The starting design is an 81-residue helical minibinder modelled against the flagellar protein FliT from Caloramator.

Target sequence: MDAFDILAQYKNISLEILKALSDDEFDNLDTLLDKRQALIDILNNKNKNQIKKIIEDLNLLELETKIQNLLNEKLQSLRNQLKNFNEKKSAAKAYTNKENLDSIFLNKKF

Starting binder: MKKIKKIIKKLEKLFKQPTLAYFLFKEFMEEFAEGGFGKFLKALYKSPEKRKEFNELVDWIKKNGSEEEKKELEKLLKKLQ

Computed backbone of the complex, before any changes:
């Protein structure tokens, strides 16, 4: 498998990752990451000047920038959701010690 | 809660994957640092094009790299001055 084939596959997997992040579809993400890592591992044995030109020709750094931006947004959003859930759980626990009925509906409407 | 934690772990795995920019930066330094950093600096001094390429990779990593990659970049740059 030559450097172009490796980086073309890397691009296709990266587009799948970007789509998965955009659609909040995380079930296959580990498989995609493993495939992409395997391609990077193979790349270490290839001519660097050829790799650089192909990365430029396929716009892979621009694609990686899009992935990193969206990843940061998703991580921040999910960490905030976890923080808010923990705060509601702590409030419900304190409230349950005083009165049980209202805590039943702490995560209502979903 | 357990689903959110699982998703975060998957995304952190992606965040830790080496970027292509950092890969190119390390290969660039290794290729030109053969025989010492003095030879590397002379190669950069002789070629404005190679200096531009090096600085562009450094700038990309500073903007978009992981915190671990940014730390490693800064350590390597201090050795180069």
């Amino acid at each position: 498998m030559d450097a172009f084939d490796i980086l073309a596959q890397y691009k296709n997997i990266s587009l799948e990752i970007l789509k998965a992040l955009s659609d909040d579809e995380f079930d296959n993400l580990d498989t995609l990451l493993d495939k992409r890592q395997a391609l990077i591992d193979i790349l270490n044995n290839k001519n660097k000047n050829q790799i650089k030109k192909i990365i430029e020709d396929l716009n892979l750094l621009e694609l990686e920038t899009k992935i990193q931006n969206l990843l940061n947004e998703k991580l921040q959003s999910l960490r905030n959701q976890l923080k808010n859930f923990n705060e509601k759980k702590s409030a419900a626990k304190a409230y349950t010690n005083k009165e049980n009925l209202d805590s039943i509906f702490l995560n209502k409407k979903f | 809660m357990k689903k959110i934690k699982k998703i975060i772990k998957k995304l952190e795995k992606l965040f830790k994957q080496p970027t292509l920019a950092y890969f190119l930066f390390k290969e660039f330094m290794e290729e030109f640092a053969e025989g010492g950093f003095g030879k590397f600096l002379k190669a950069l001094y002789k070629s404005p094009e190679k200096r531009k390429e090096f600085n562009e990779l450094v700038d990309w990593i500073k903007k978009n790299g992981s915190e671990e990659e940014k730390k490693e970049l800064e350590k390597l740059l201090k050795k180069l001055q």

The binder's first helix lays Ile4, Ile7, Ile8, Leu11, Leu14 and Phe15 along a hydrophobic stretch of the target that includes Phe26, Leu33, Leu71, Leu75 and Leu78. Its second helix sets Leu20, Phe23 and Leu24 into a patch around target Tyr10, Leu43 and Ile55, while its fourth reaches the target with Glu53 and Trp60.

All structures and binding effects here are computed, and only experiments could confirm them. Each mutant is a changed binder, built from and compared with the parent, the best design so far.

## Mutant 1: Leu20Lys/Glu27Asp/Glu31Tyr/Glu53Leu

This mutant scores far below the parent, and the prediction cannot place it reliably on the target. In the parent, Leu20 nestles among target Tyr10, Ile55 and Leu60, Glu27 rests against target Lys48, and Glu31 and Glu53 form salt bridges with target Lys48 and Lys52. The mutations put a charge into a greasy pocket, shorten one acid and remove two others. Any of these could contribute.

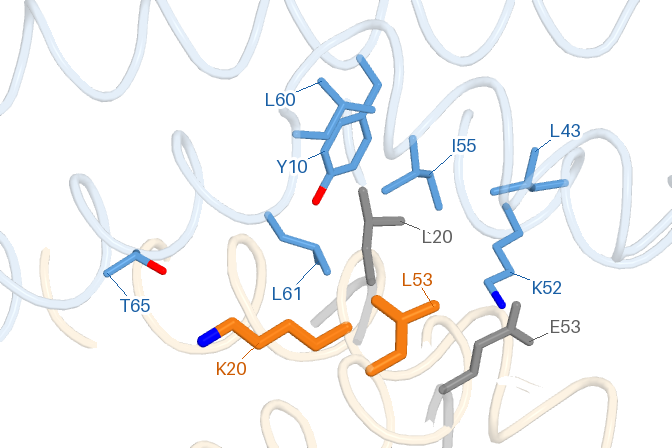
Leu20Lys and Glu53Leu, laid onto the parent's pose near target Tyr10, Lys52, Ile55 and Leu60, with old side chains gray, new ones orange and target residues blue. Here and below, any dashes link polar atoms that lie close in one sampled model; some don't hold up in repeat predictions, and the text doesn't count them.

## Mutant 2: Lys13Arg/Phe15Arg

The pair comes out level with the parent, which stays. Lys13 touches target Leu33 and pairs with Asp34. Arginine, with its broad guanidinium group, keeps both contacts and adds a salt bridge and a backbone hydrogen bond to target Asp30. Arg15 still leans on target Leu71, as the phenylalanine did, but brings a positive charge close to target Arg79. The gain and the repulsion may cancel.

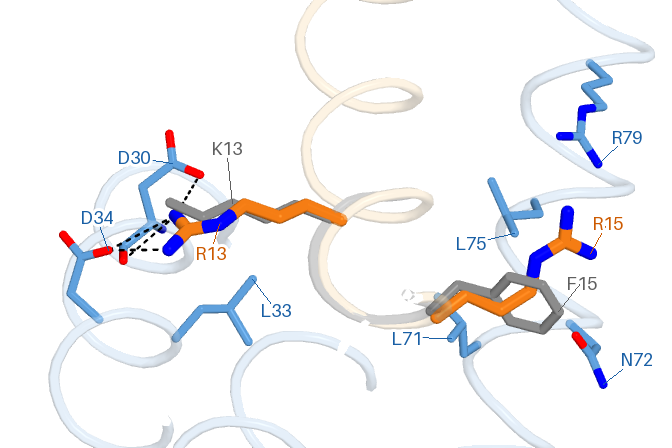
Lys13Arg and Phe15Arg with target Asp30, Leu33, Asp34, Leu71 and Arg79.

## Mutant 3: Ile4Glu/Lys13Arg/Phe15Arg

The modelled interface improves, and this mutant becomes the parent. Arg13 again engages target Asp30 and Asp34, Arg15 lies against target Leu71 and Leu75, and binder Leu14 gains contact with target Leu21 and Ile67.

Only Ile4Glu separates this from mutant 2, so it makes the difference in this background. Its own contacts do not show why, since glutamate touches target Leu78 just as isoleucine did. One possibility is that an acid suits the start of a lysine-rich helix.

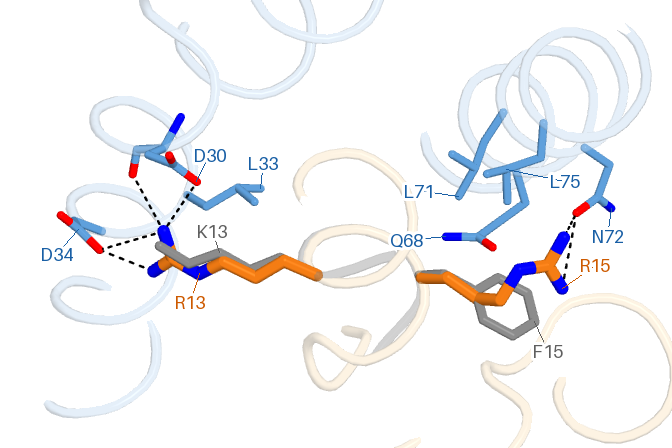
Lys13Arg and Phe15Arg with target Asp30, Asp34, Leu71 and Leu75.

## Mutant 4: Pro18Leu

Pro18Leu is expected to hurt. The proline sits in the loop between the binder's first two helices and only grazes target Gln37 and Ile40. Leucine meets target Ile67 and Gln68 instead, and the pose shifts. Binder Phe25 joins the interface, but Glu12 loses target Leu75 and Leu14 loses target Ile67. Proline's rigid ring may help hold the two helices in a favorable arrangement.

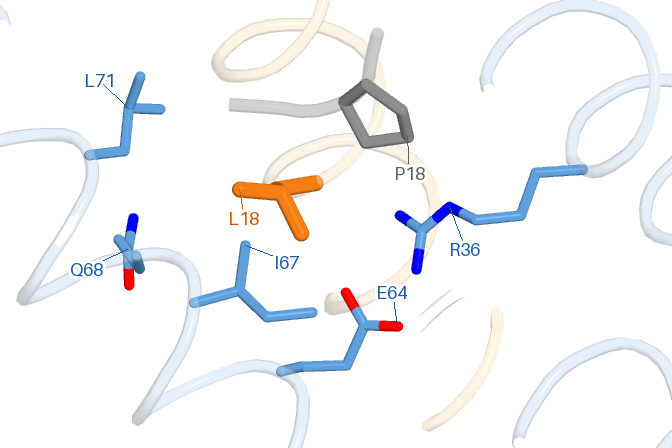
Pro18Leu near target Ile67 and Gln68, with the parent laid onto the new pose.

## Mutant 5: Phe28Asp

This mutant comes out behind in the prediction. Neither side chain at this second-helix position makes lasting contact with the target, and the loss of contact between binder Ile8 and target Arg79 explains little. The cost may lie within the binder, since aspartate is a poor helix former and cannot replace an aromatic ring's packing.

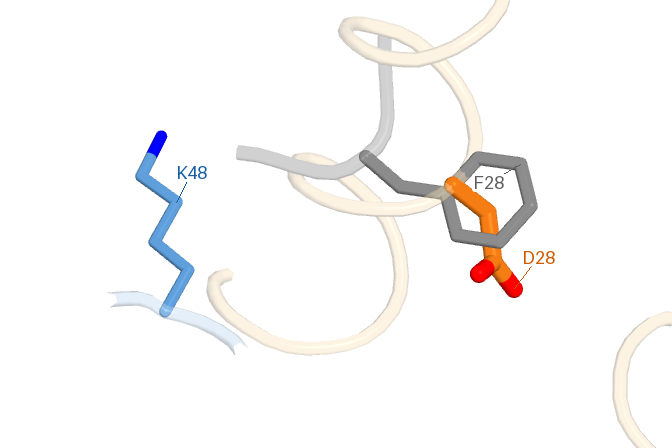
Phe28Asp with target Lys48.

## Mutant 6: Lys5Glu/Leu11Val

Together these score below the parent. Position 5 touches target Leu82 with either side chain. Leu11 sits among target Phe26, Leu71, Leu75 and Lys74, and the shorter valine no longer reaches the lysine. A less well filled pocket and valine's weaker taste for helices are plausible causes, though the pairing prevents a firm assignment.

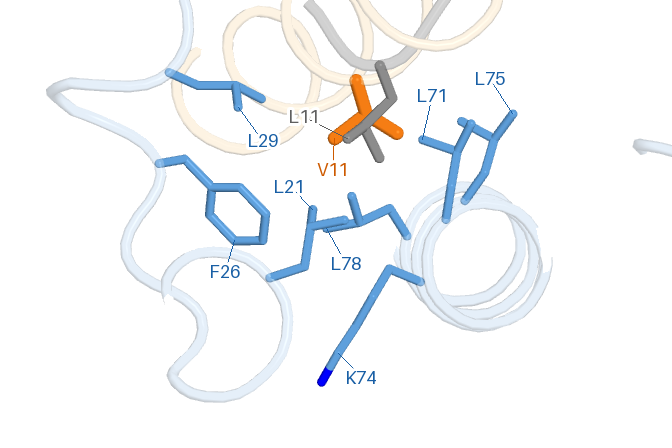
Leu11Val among target Phe26, Leu71, Lys74 and Leu75.

## Mutant 7: Arg13Glu/Phe28His

The modelled interface deteriorates sharply. Glu13 gives up the arginine's salt bridges to target Asp30 and Asp34 and its backbone hydrogen bond, and only brushes target Leu33. An acid facing this acidic patch is the likeliest problem. His28 stays clear of the target, but replacing Phe28 was unfavorable in mutant 5 and may add to the cost here.

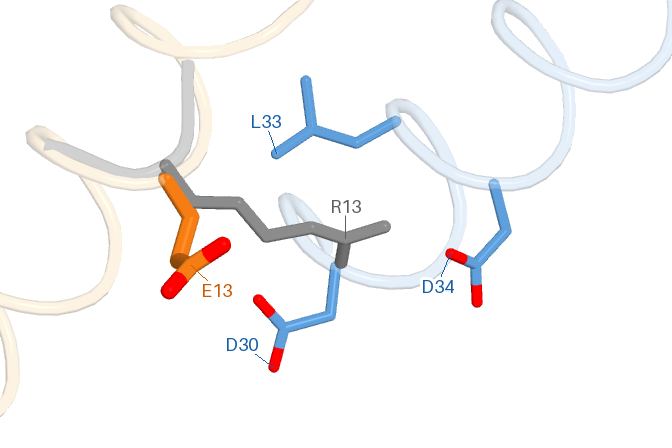
Arg13Glu with target Asp30, Leu33 and Asp34.

## Mutant 8: Glu4Trp

Tryptophan falls behind the parent in the prediction. It leaves target Leu78, the glutamate's partner, and spreads over Gln81, Leu82 and Phe85 farther along the same helix. That wider contact brings no predicted benefit. With isoleucine also trailing glutamate, this position seems to gain nothing from hydrophobic bulk.

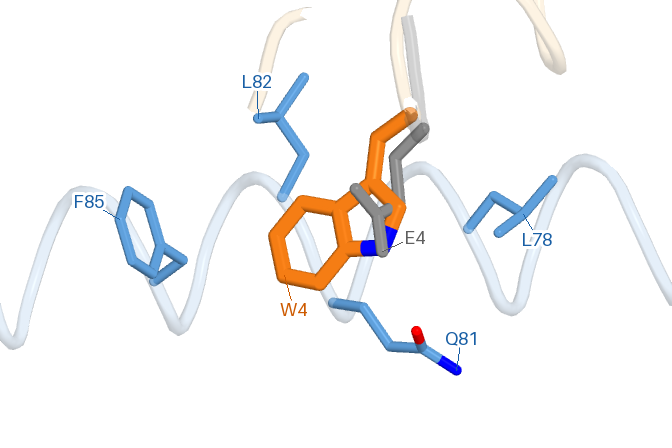
Glu4Trp with target Leu78, Gln81, Leu82 and Phe85.

## Mutant 9: Ile7Lys/Gly35Met

This pair scores above the parent and replaces it. Lys7 keeps the isoleucine's contacts with target Phe26 and Leu78, as a lysine can by laying its hydrocarbon stem on a surface and leaving its charge in water. Position 35 remains off the interface, though methionine may steady the second helix better than flexible glycine. Binder Asn64 gains contact with target Gln68 while some contacts elsewhere lapse, and neither mutation can be credited alone.

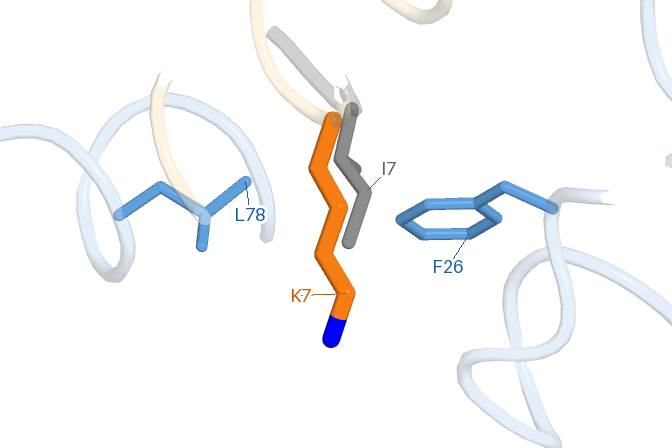
Ile7Lys against target Phe26 and Leu78.

## Mutant 10: Lys26Ala

Lys26Ala comes out behind in the prediction. Neither residue holds a steady contact with the target, so the effect appears indirect. Binder Lys10 loses its salt bridge to target Asp30 and Leu20 loses target Ile40, while Gln17 picks up that isoleucine. These small rearrangements offer no clear explanation.

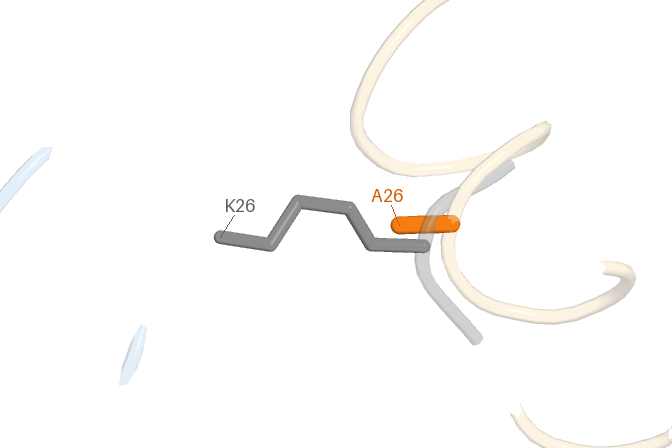
Lys26Ala, with no target residue close enough to be drawn.

## Mutant 11: Phe23Leu

Phe23Leu is expected to help, and it is carried forward. Leucine keeps the phenylalanine's contacts with target Leu43 and Asn44 and trades Ile51 for Lys48. Nearby, binder Gln17 settles against target Arg36 and hydrogen-bonds to Gln37. A smaller side chain that is still hydrophobic may let this region seat more comfortably.

The contacts lost in mutant 10, Lys10's salt bridge and Leu20's touch on target Ile40, also disappear here, so neither looks essential.

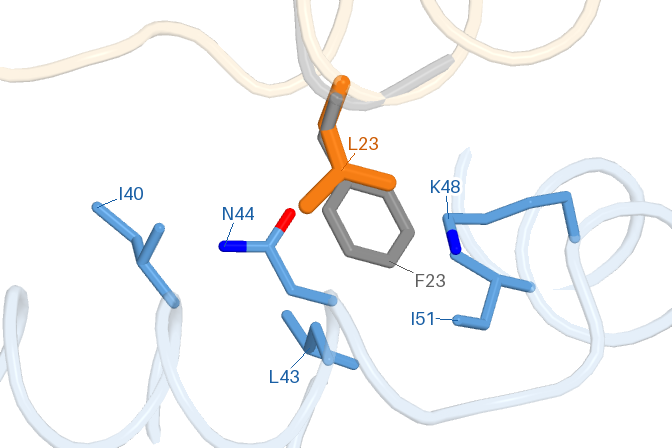
Phe23Leu with target Leu43, Asn44, Lys48 and Ile51.

## Mutant 12: Lys26Tyr/Trp60Thr/Asn64Met

The trio scores well below the parent. Binder Trp60 lies across target Leu61 and Glu64, with hydrogen bonds to Thr65 and the Leu61 backbone, and the small threonine keeps none of this. Met64 leaves the asparagine's partner, target Thr65, for the surface the tryptophan covered, but cannot supply the same hydrogen bonds. Tyr26 loses the lysine's faint contact with target Asn44. Removing the indole ring is the most visible loss, although it is not tested alone.

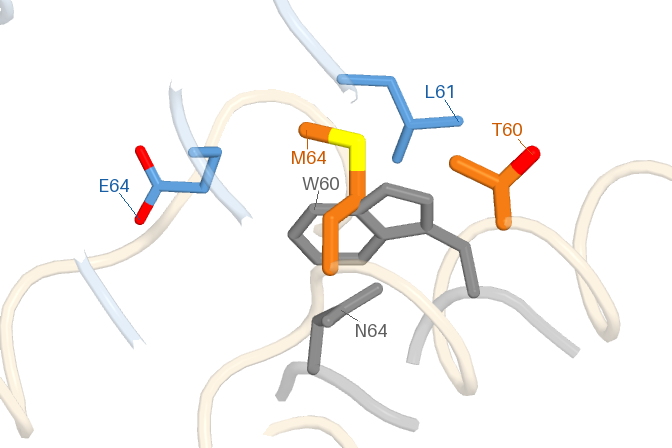
Trp60Thr and Asn64Met near target Leu61 and Glu64, with the parent laid onto the new pose.

## Mutant 13: Lys2Ser/Lys5Glu/Thr19Ser/Leu76Phe

This mutant comes out ahead in the prediction and is the new parent. Ser2 skims target Leu82, and Glu5 rests on it as the lysine did. Ser19 drops a marginal contact with target Glu64, and position 76, in the fifth helix, stays away from the target. Binder Ile8 gains target Leu75, while Met1 lets go of target Leu82 and Phe85.

The contacts do not single out a cause, though less crowding of positive charge at the binder's N-terminus may help. Seeing Lys5Glu in a favorable combination also strengthens the suspicion that Leu11Val held back mutant 6.

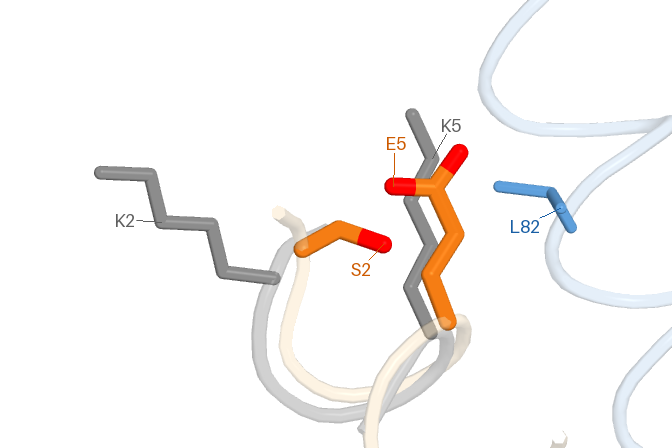
Lys2Ser and Lys5Glu beside target Leu82.

## Mutant 14: Ile8Phe/Leu20Gln/Leu23Lys/Leu24Thr

The modelled interface deteriorates badly, and no dependable binding arrangement emerges. The parent's three leucines cover a largely hydrophobic patch including target Tyr10, Leu43, Ile55 and Leu60, and all become polar or charged at once. Ile8, which fits against target Leu75, Leu78 and Arg79, also grows into a ring. Stripping the second helix of its greasy face probably matters most, but the effects cannot be separated.

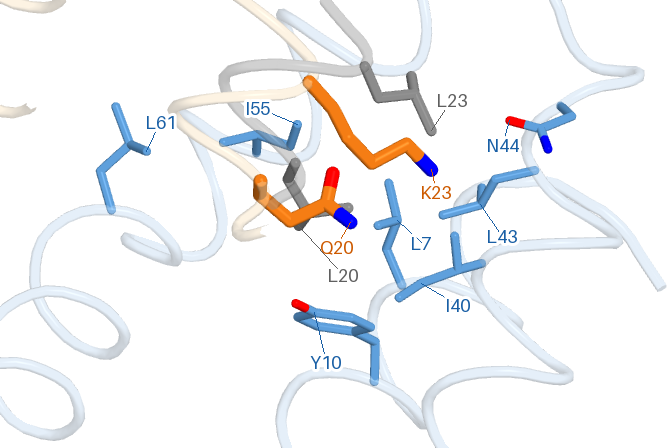
Leu20Gln and Leu23Lys with target Tyr10, Leu43, Asn44 and Ile55.

## Mutant 15: Arg13Lys/Leu20Phe/Leu23Glu

These mutations are expected to hurt a great deal. Lys13 retains the salt bridges to target Asp30 and Asp34 but loses the backbone hydrogen bond. Phe20 keeps target Tyr10 and Ile55 and reaches Leu7, Ile40 and Leu43, at the expense of Leu60. Glu23 abandons target Leu43 and Lys48 and hardly meets Asn44. A charge at this hydrophobic position is a likely cost, and the larger ring at 20 may also crowd its pocket.

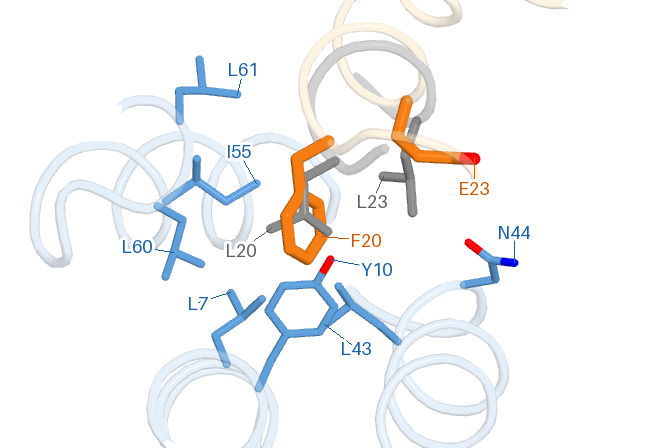
Leu20Phe and Leu23Glu with target Tyr10, Leu43, Asn44, Ile55 and Leu60.

## Mutant 16: Glu5Met

Glu5Met scores about the same as the parent, which is kept. Glutamate rests against target Leu82, whereas methionine makes only glancing contact despite being more hydrophobic. This position at the rim of the interface seems tolerant.

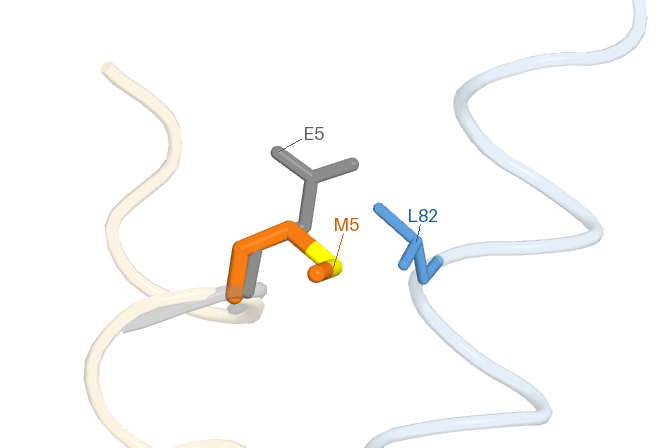
Glu5Met beside target Leu82.

## The resulting design

The best design overall is mutant 13, which scores far above the start and has a confidently predicted interface. It carries Lys2Ser/Ile4Glu/Lys5Glu/Ile7Lys/Lys13Arg/Phe15Arg/Thr19Ser/Phe23Leu/Gly35Met/Leu76Phe.

Final binder: MSKEEKKIKKLERLRKQPSLAYLLFKEFMEEFAEMGFGKFLKALYKSPEKRKEFNELVDWIKKNGSEEEKKELEKFLKKLQ

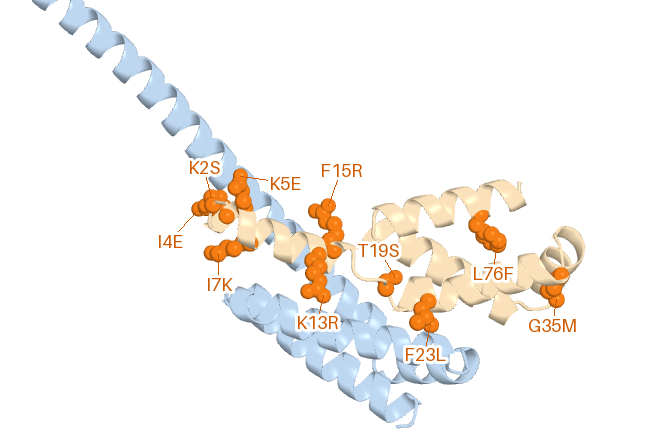
The final complex, with the target pale blue, the binder pale orange and side chains that differ from the start as orange spheres.

## What FliT wants from a binder

The predictions favor two aliphatic faces. On the binder's first helix, Ile8, Leu11 and Leu14 cover the surface around target Phe26, Leu71, Leu75 and Leu78. On the second, Leu20, Leu23 and Leu24 cover the patch around target Tyr10, Leu43 and Ile55, with leucine preferred over phenylalanine at 23.

Around these, the favored designs place a positive side chain at 13, facing target Asp30 and Asp34, and retain Trp60 beside target Leu61 and Thr65. They also keep Gln17 hydrogen-bonded to target Arg36 and Glu53 paired with target Lys52. Long charged side chains suit the rim at binder positions 4, 5, 7 and 15, and added hydrophobicity at 4 or 5 brings no predicted gain.

The predictions argue against polar residues at 20, 23 and 24, an acid at 13 and smaller side chains at 11 or 60, though all of that evidence comes from combined mutations. They also favor keeping binder Pro18, Lys26 and Phe28, which hardly meet the target yet each score above the single replacement tried.